Q: The target is an ABM domain-containing protein from Haladaptatus.

Target sequence: MSEVVLVRQQLRPRKTEKLREWCAELEAREDEVMETLDNERVFTEARFLRSSEDGDFLFTFMEADDIEATKEAVEASEFDIDDDHAEVMDDVLVSGSTELLTPLDYFSNSARM

Starting nanobody sequence: EVQLVESGGGLVQAGGSLGLSCSASGLTDIATESGWYRQAPGKQREFVARIDYFFRKIYADTVKGRFTISRDNAKNTVYLQMNSLKPEDTAVYYCSSELQGDSEYWGQGTLVTVSS

Predicted complex (target, then binder):
Amino acid sequence: MSEVVLVRQQLRPRKTEKLREWCAELEAREDEVMETLDNERVFTEARFLRSSEDGDFLFTFMEADDIEATKEAVEASEFDIDDDHAEVMDDVLVSGSTELLTPLDYFSNSARM
Amino acid sequence: EVQLVESGGGLVQAGGSLGLSCSASGLTDIATESGWYRQAPGKQREFVARIDYFFRKIYADTVKGRFTISRDNAKNTVYLQMNSLKPEDTAVYYCSSELQGDSEYWGQGTLVTVSS
Repeated sequence: MSEVVLVRQQLRPRKTEKLREWCAELEAREDEVMETLDNERVFTEARFLRSSEDGDFLFTFMEADDIEATKEAVEASEFDIDDDHAEVMDDVLVSGSTELLTPLDYFSNSARM
Repeated sequence: EVQLVESGGGLVQAGGSLGLSCSASGLTDIATESGWYRQAPGKQREFVARIDYFFRKIYADTVKGRFTISRDNAKNTVYLQMNSLKPEDTAVYYCSSELQGDSEYWGQGTLVTVSS
């Protein structure tokens, strides 16, 4: 049984392009990303940007085997890419802006399309 | 009422180690970010370490490699393991926590003294 979270965070002014560039770098370093997801037992991770007159927001969806175990694996991580990610997120996100959205339902069809 | 209480401060010789803990009580929501800050006499409070909702860690350059922040959600406790201590690490150490839908909370501080 997997668990899902959706997290909303606010971007600091003028930091959205840095976030876009970092996400592009993550795609270019996909092998390293997959290695960390395996270690964290994360099945799906996706990031979404919402732009509005009130600011830009980052939405992160994560599906994992056990979210608390994922956190423990992240905490113990010695991967360079995780250090880089933490530093980027610290720079681009407004401190104290993290909000967890309440999951209502979740379906994962085992058939691939 | 949310209260943060630091413990583990004390006197230690240079090169030694000391572990701090920060226990939270009265939590009404999930802690989304926790951290440690310090203030030496006559100085401004400075950032030491932070751990976010996903347990990502960030450290001040002055402590990187020597200090380790960690979190135990089951105990609502944040830790700071301080190794290879230097006299420059002497300060009152404060923990902070931010809860979803709420403001930042601070503890009252614990004194760490590193003698040469």

All structures and binding outcomes here are computed predictions, not measurements. With residues numbered sequentially along each chain, how does a candidate with binder mutations R50Q+Y53N fare?

A: The modelled interaction gets much weaker. Originally, binder R50 forms a salt bridge with target D90, while binder Y53 rests against target V7, K71 and L100. The candidate cannot be placed reliably, and either lost side chain could be responsible.

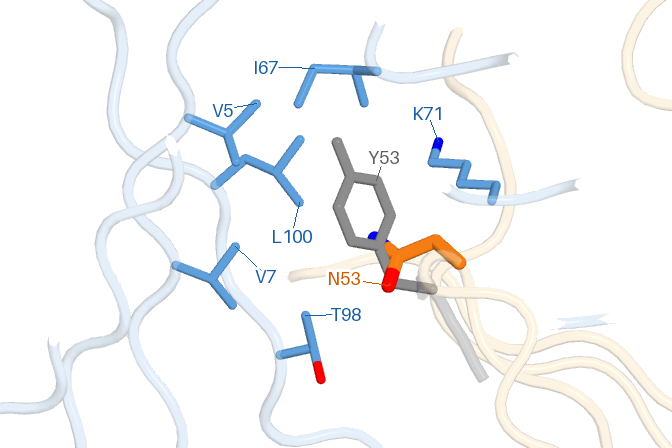
Y53N overlaid on the earlier pose near target V7, K71 and L100, with the old side chain gray, the new one orange and target residues blue. Throughout, dashed lines are the polar contacts of just the one model drawn; some don't hold up in repeat predictions, and the text doesn't count them.

Q: What about E33S+R50N?

A: It is predicted to be harmful, so the starting design remains the current lead. Binder E33 normally hydrogen-bonds to target S95 and the G96 backbone. Shorter, neutral residues may give up those bonds and the bridge to target D90, but their placement is uncertain.

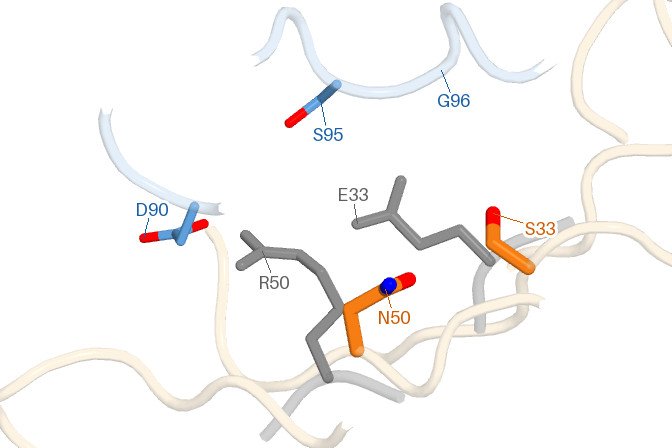
E33S+R50N beside target D90, S95 and G96.

Q: And F55G+I58F?

A: This candidate is far superior by the score and becomes the current lead. Glycine removes a ring lying against target K71 and E75, leaving only glancing contact, while binder F58 covers target A86 as well as D90. Binder F54 also reaches target T60, and binder I30 meets target L100. Less bulk at 55 may let the loop settle, though neither mutation can be credited alone.

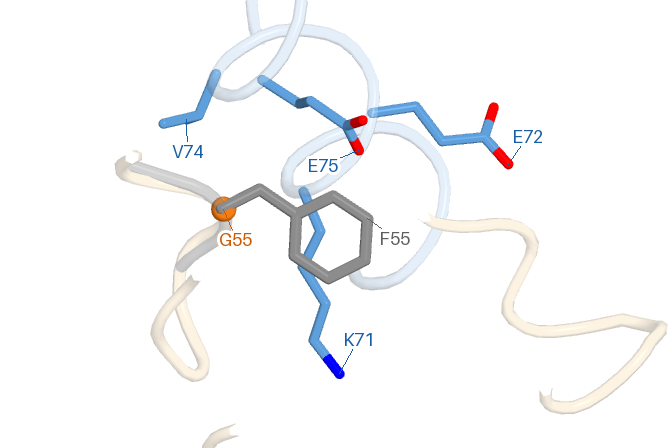
F55G beside target K71, V74 and E75.

Q: What does F54M+F58V do?

A: It weakens the modelled interaction. Binder F54 sits on target strand residues V7, T60 and M62; methionine keeps only M62 and shifts toward the target helix at K71 and V74. Binder V58 still touches target A86 and D90. Both sites may prefer a ring's broader surface.

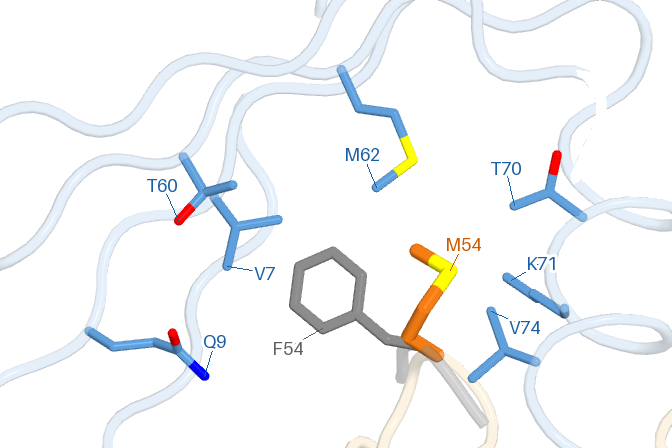
F54M among target V7, T60, M62, K71 and V74.

Q: How does D52S+E98Y compare?

A: It is inferior by the score. Binder position 52 has no consistent target contact either way, and 98 stays against target G96. Elsewhere, binder F54 trades target T60 for V5, and binder R56 loses its hydrogen bond to target H85. The aspartate may help shape CDR2, but the direct contacts do not explain the result.

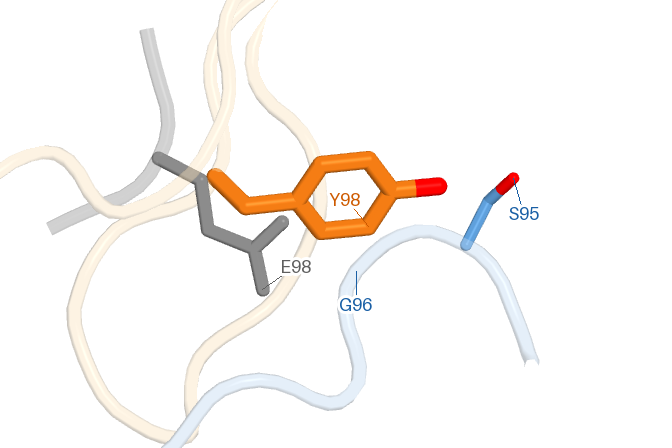
E98Y beside target S95 and G96.

Q: What happens with E33Q+G55R?

A: The pair is predicted to be very harmful. Binder Q33 keeps the hydrogen bond to target S95 but loses the one to G96. Binder R55 gains salt bridges with target E68 and E75, yet binder I51 leaves target E75 and binder F54 leaves target T60. The long arginine may displace the loop, costing more than its charge pairs return.

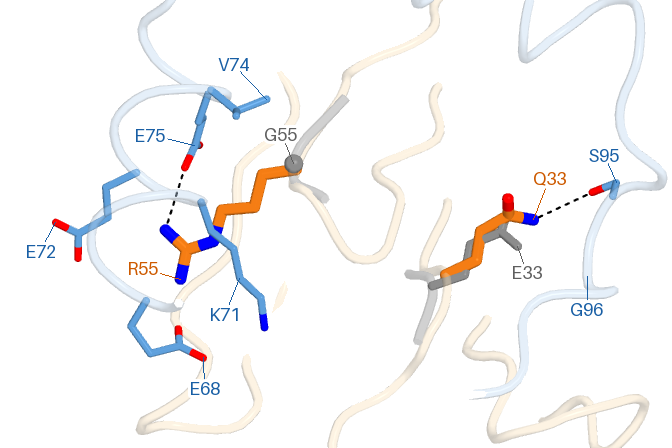
E33Q+G55R with target E68, K71, E75, S95 and G96.

Q: And F54L+E98Y?

A: The modelled interaction gets much weaker. Binder L54 touches target M62 and V74 but misses V7 and T60, and neighboring binder Y53 loses target K71. Binder Y98 lies against target S95 and G96. Leucine's retreat from the strands suggests that being hydrophobic is not enough at 54.

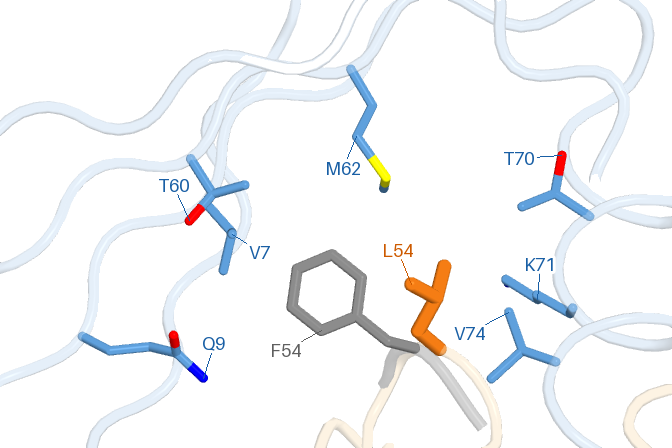
F54L among target V7, T60, M62 and V74.

Q: How does F54Y+G55K fare?

A: By the score it is far inferior. With no dependable pose, its new contacts are unknown. It may suffer from bringing a hydroxyl to the largely nonpolar patch around target V7 and M62, from restoring bulk at 55, or from both.

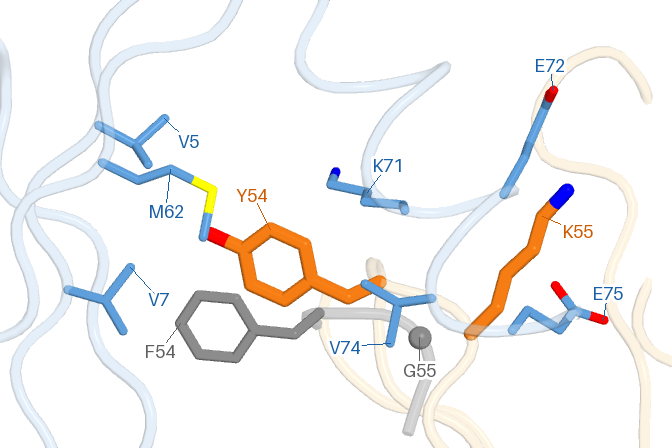
F54Y+G55K overlaid on the earlier pose near target V7, M62, K71 and E75.

Q: What about G55S+Q100N?

A: This is predicted to be harmful. Binder N100 keeps glutamine's packing and backbone hydrogen bond with target L100. Binder S55 presses on target K71 and E75; meanwhile binder I51 loses contact with that glutamate, and binder K57 swaps a hydrogen bond to its backbone for a salt bridge. Even a small side chain at 55 may disturb the fit.

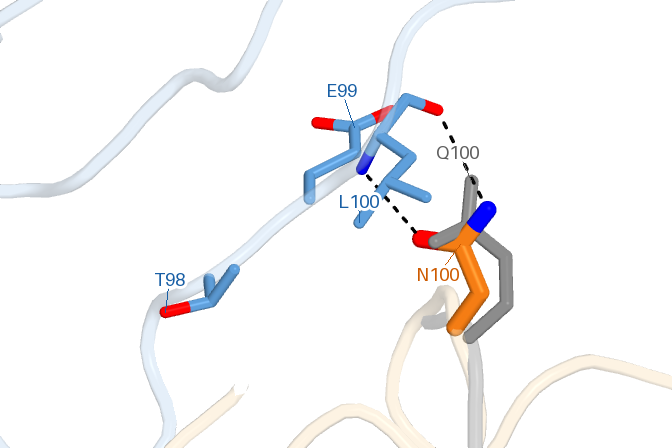
Q100N beside target T98, E99 and L100.

Q: What does Y53T+F58Y do?

A: It makes the modelled interaction much weaker. Binder T53 touches only target T98, abandoning V7, K71 and L100, whereas binder Y58 retains target A86 and D90. The missing ring at 53 is the likelier cause, since threonine is too short to span the same surface.

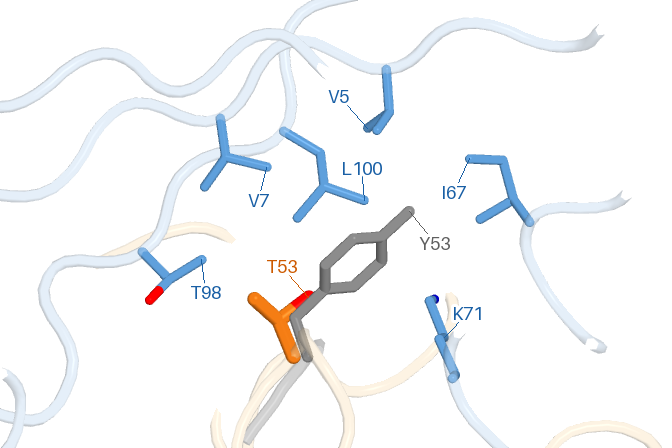
Y53T among target V7, K71, T98 and L100.

Q: And R56Y+Q100N?

A: The pair is predicted to be helpful, and both mutations join the current lead. Binder R56 hydrogen-bonds to target H85 and touches H85, A86 and M89; tyrosine instead lies against target V74, D82, H85 and A86. Binder N100 preserves the contacts with target L100. A ring fitting among these helical residues plausibly outweighs the lost hydrogen bond, though its effect is not isolated.

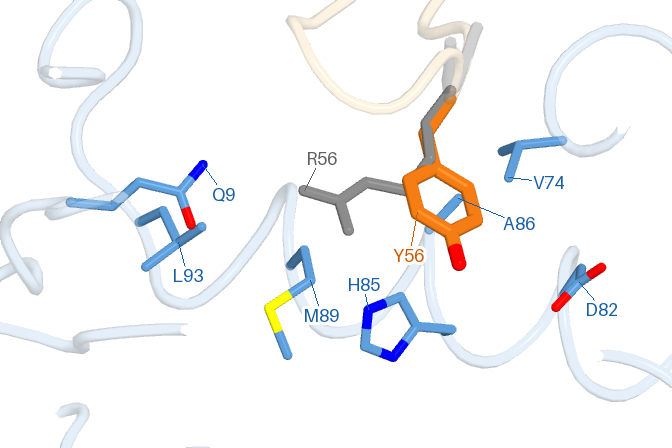
R56Y among target V74, D82, H85, A86 and M89.

Q: How does I51L+F54S compare?

A: It is inferior by the score. Binder L51 still meets target E75, but binder S54 gives up target V7, T60 and M62 and merely grazes K71 and V74. A small polar residue probably leaves the strand patch poorly covered.

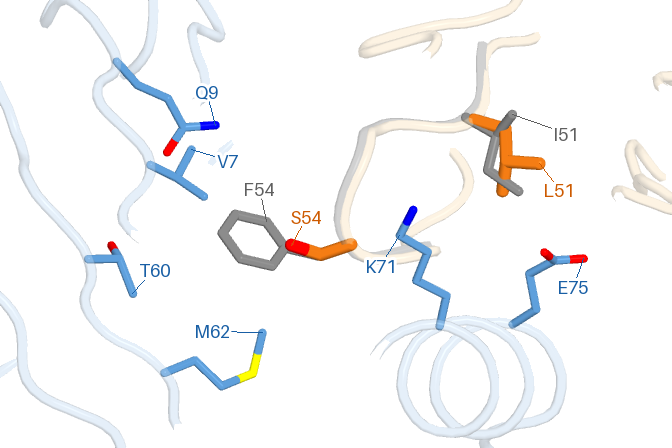
I51L+F54S with target V7, T60, M62, K71 and E75.

Q: What happens with R50Y+Y53F?

A: The modelled interaction gets much weaker. Binder Y50 loses the salt bridge to target D90 and only brushes S95 and G96. Binder F53 keeps tyrosine's partners and adds target V5. That points toward the lost charge pair, although the missing hydroxyl at 53 may also matter.

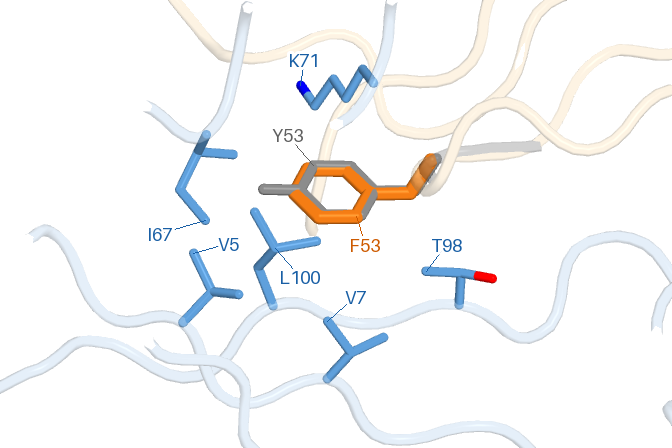
Y53F among target V5, V7, K71 and L100.

Q: And R50Y+F54W?

A: It is predicted to be harmful. Binder W54 retains target V7, T60 and M62 and adds V5, but binder Y50 again lacks the bridge to target D90. The extra packing apparently fails to compensate; tryptophan's own effect remains unknown.

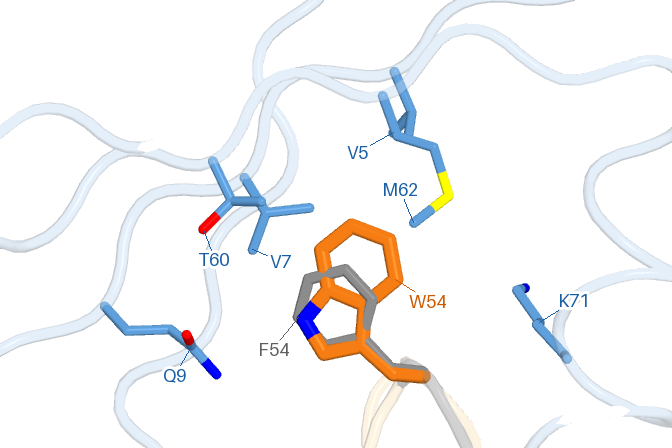
F54W among target V5, V7, T60 and M62.

Q: What about I51F+K57Y?

A: The candidate is inferior by the score. Both new rings touch target E75, but that residue loses its backbone hydrogen bonds involving binder positions 57 and 71, with binder R71 forming a salt bridge instead. Those bonds may be worth more than added bulk.

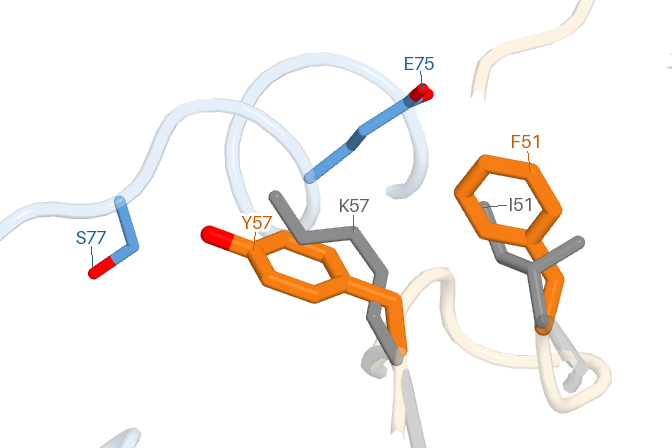
I51F+K57Y beside target E75 and S77.

Q: How does I30E+E98Y fare?

A: The modelled interaction gets stronger, making this the current lead. Binder I30 only skims target K71 and L100; glutamate forms a salt bridge with K71 and rests on L100, despite the like charge of nearby target E68. Binder Y98 stays on target G96, and binder T32 gains target L100. The new charge pair is a plausible reason, but tyrosine may contribute.

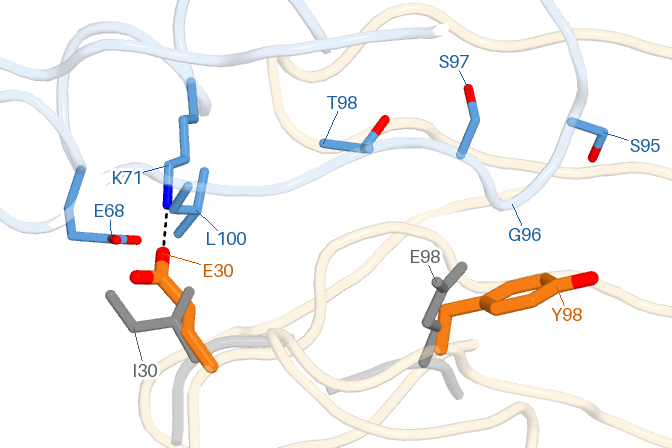
I30E+E98Y with target E68, K71, G96 and L100.

Q: What does T32P+R50K do?

A: It is predicted to be very harmful. Binder P32 keeps target T98 and L100, while binder K50 keeps the bridge to target D90 and adds a hydrogen bond to S95, so these contacts explain little. Binder E30 and N100 both lose packing against target L100, perhaps because proline constrains CDR1 or the shorter lysine shifts the binder.

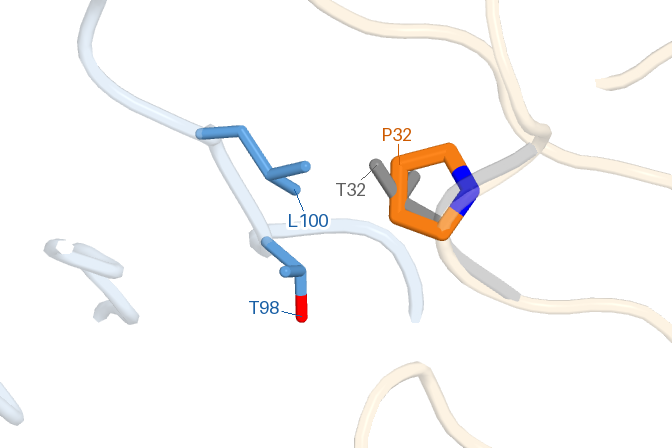
T32P beside target T98 and L100.

Q: And Y53I+Y56N?

A: By the score it is far inferior. Binder I53 keeps target V7 and L100 and gains T98, but loses V5 and K71. Binder N56 loses target D82 and hardly reaches V74, H85 and A86. Removing both rings probably leaves too little surface in contact.

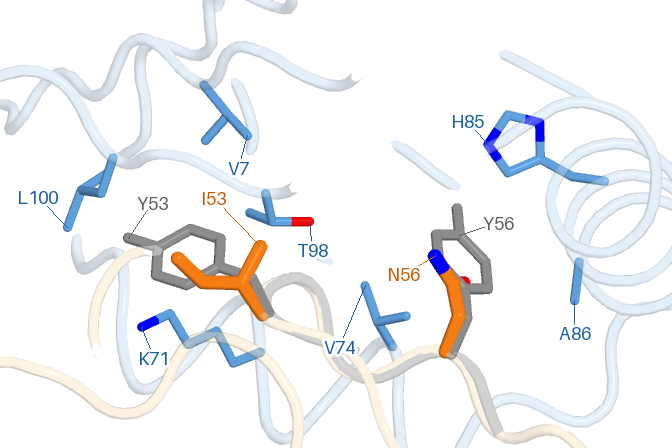
Y53I+Y56N with target V7, K71, V74, H85, A86 and L100.

Q: Which design comes out best overall?

A: The one carrying I30E+F55G+R56Y+I58F+E98Y+Q100N. It is far superior to the start by the score, and its interface is predicted with confidence.

Final sequence: EVQLVESGGGLVQAGGSLGLSCSASGLTDEATESGWYRQAPGKQREFVARIDYFGYKFYADTVKGRFTISRDNAKNTVYLQMNSLKPEDTAVYYCSSYLNGDSEYWGQGTLVTVSS

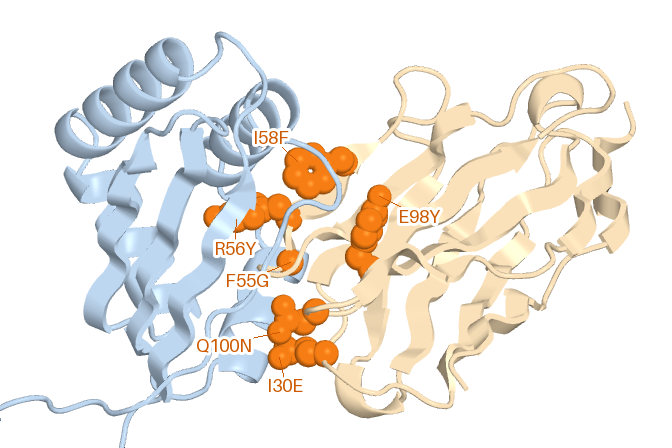
The final complex, with the target pale blue, the binder pale orange and side chains that differ from the start as orange spheres.

Q: What does this target want from a binder?

A: The predictions favor an aromatic CDR2: binder Y53 across target V5, V7, K71 and L100; binder F54 on target V7, T60 and M62; binder Y56 among target V74, D82, H85 and A86; and binder F58 over target A86 and D90. Between these rings they favor glycine at 55, close to the target helix.

Around that core, they favor specific polar partners: binder R50 with target D90, binder E30 with target K71, binder E33 with target S95 and G96, and binder K57 and N100 with the backbones of target E75 and L100, respectively.

Because the mutations come in pairs, preferences at single positions are inferences. The predictions argue against nonaromatic residues at 53 or 54, a side chain at 55, and replacing R50, even with lysine when proline accompanies it at 32. An added salt bridge or hydrogen bond does not appear to pay when the surrounding packing is lost.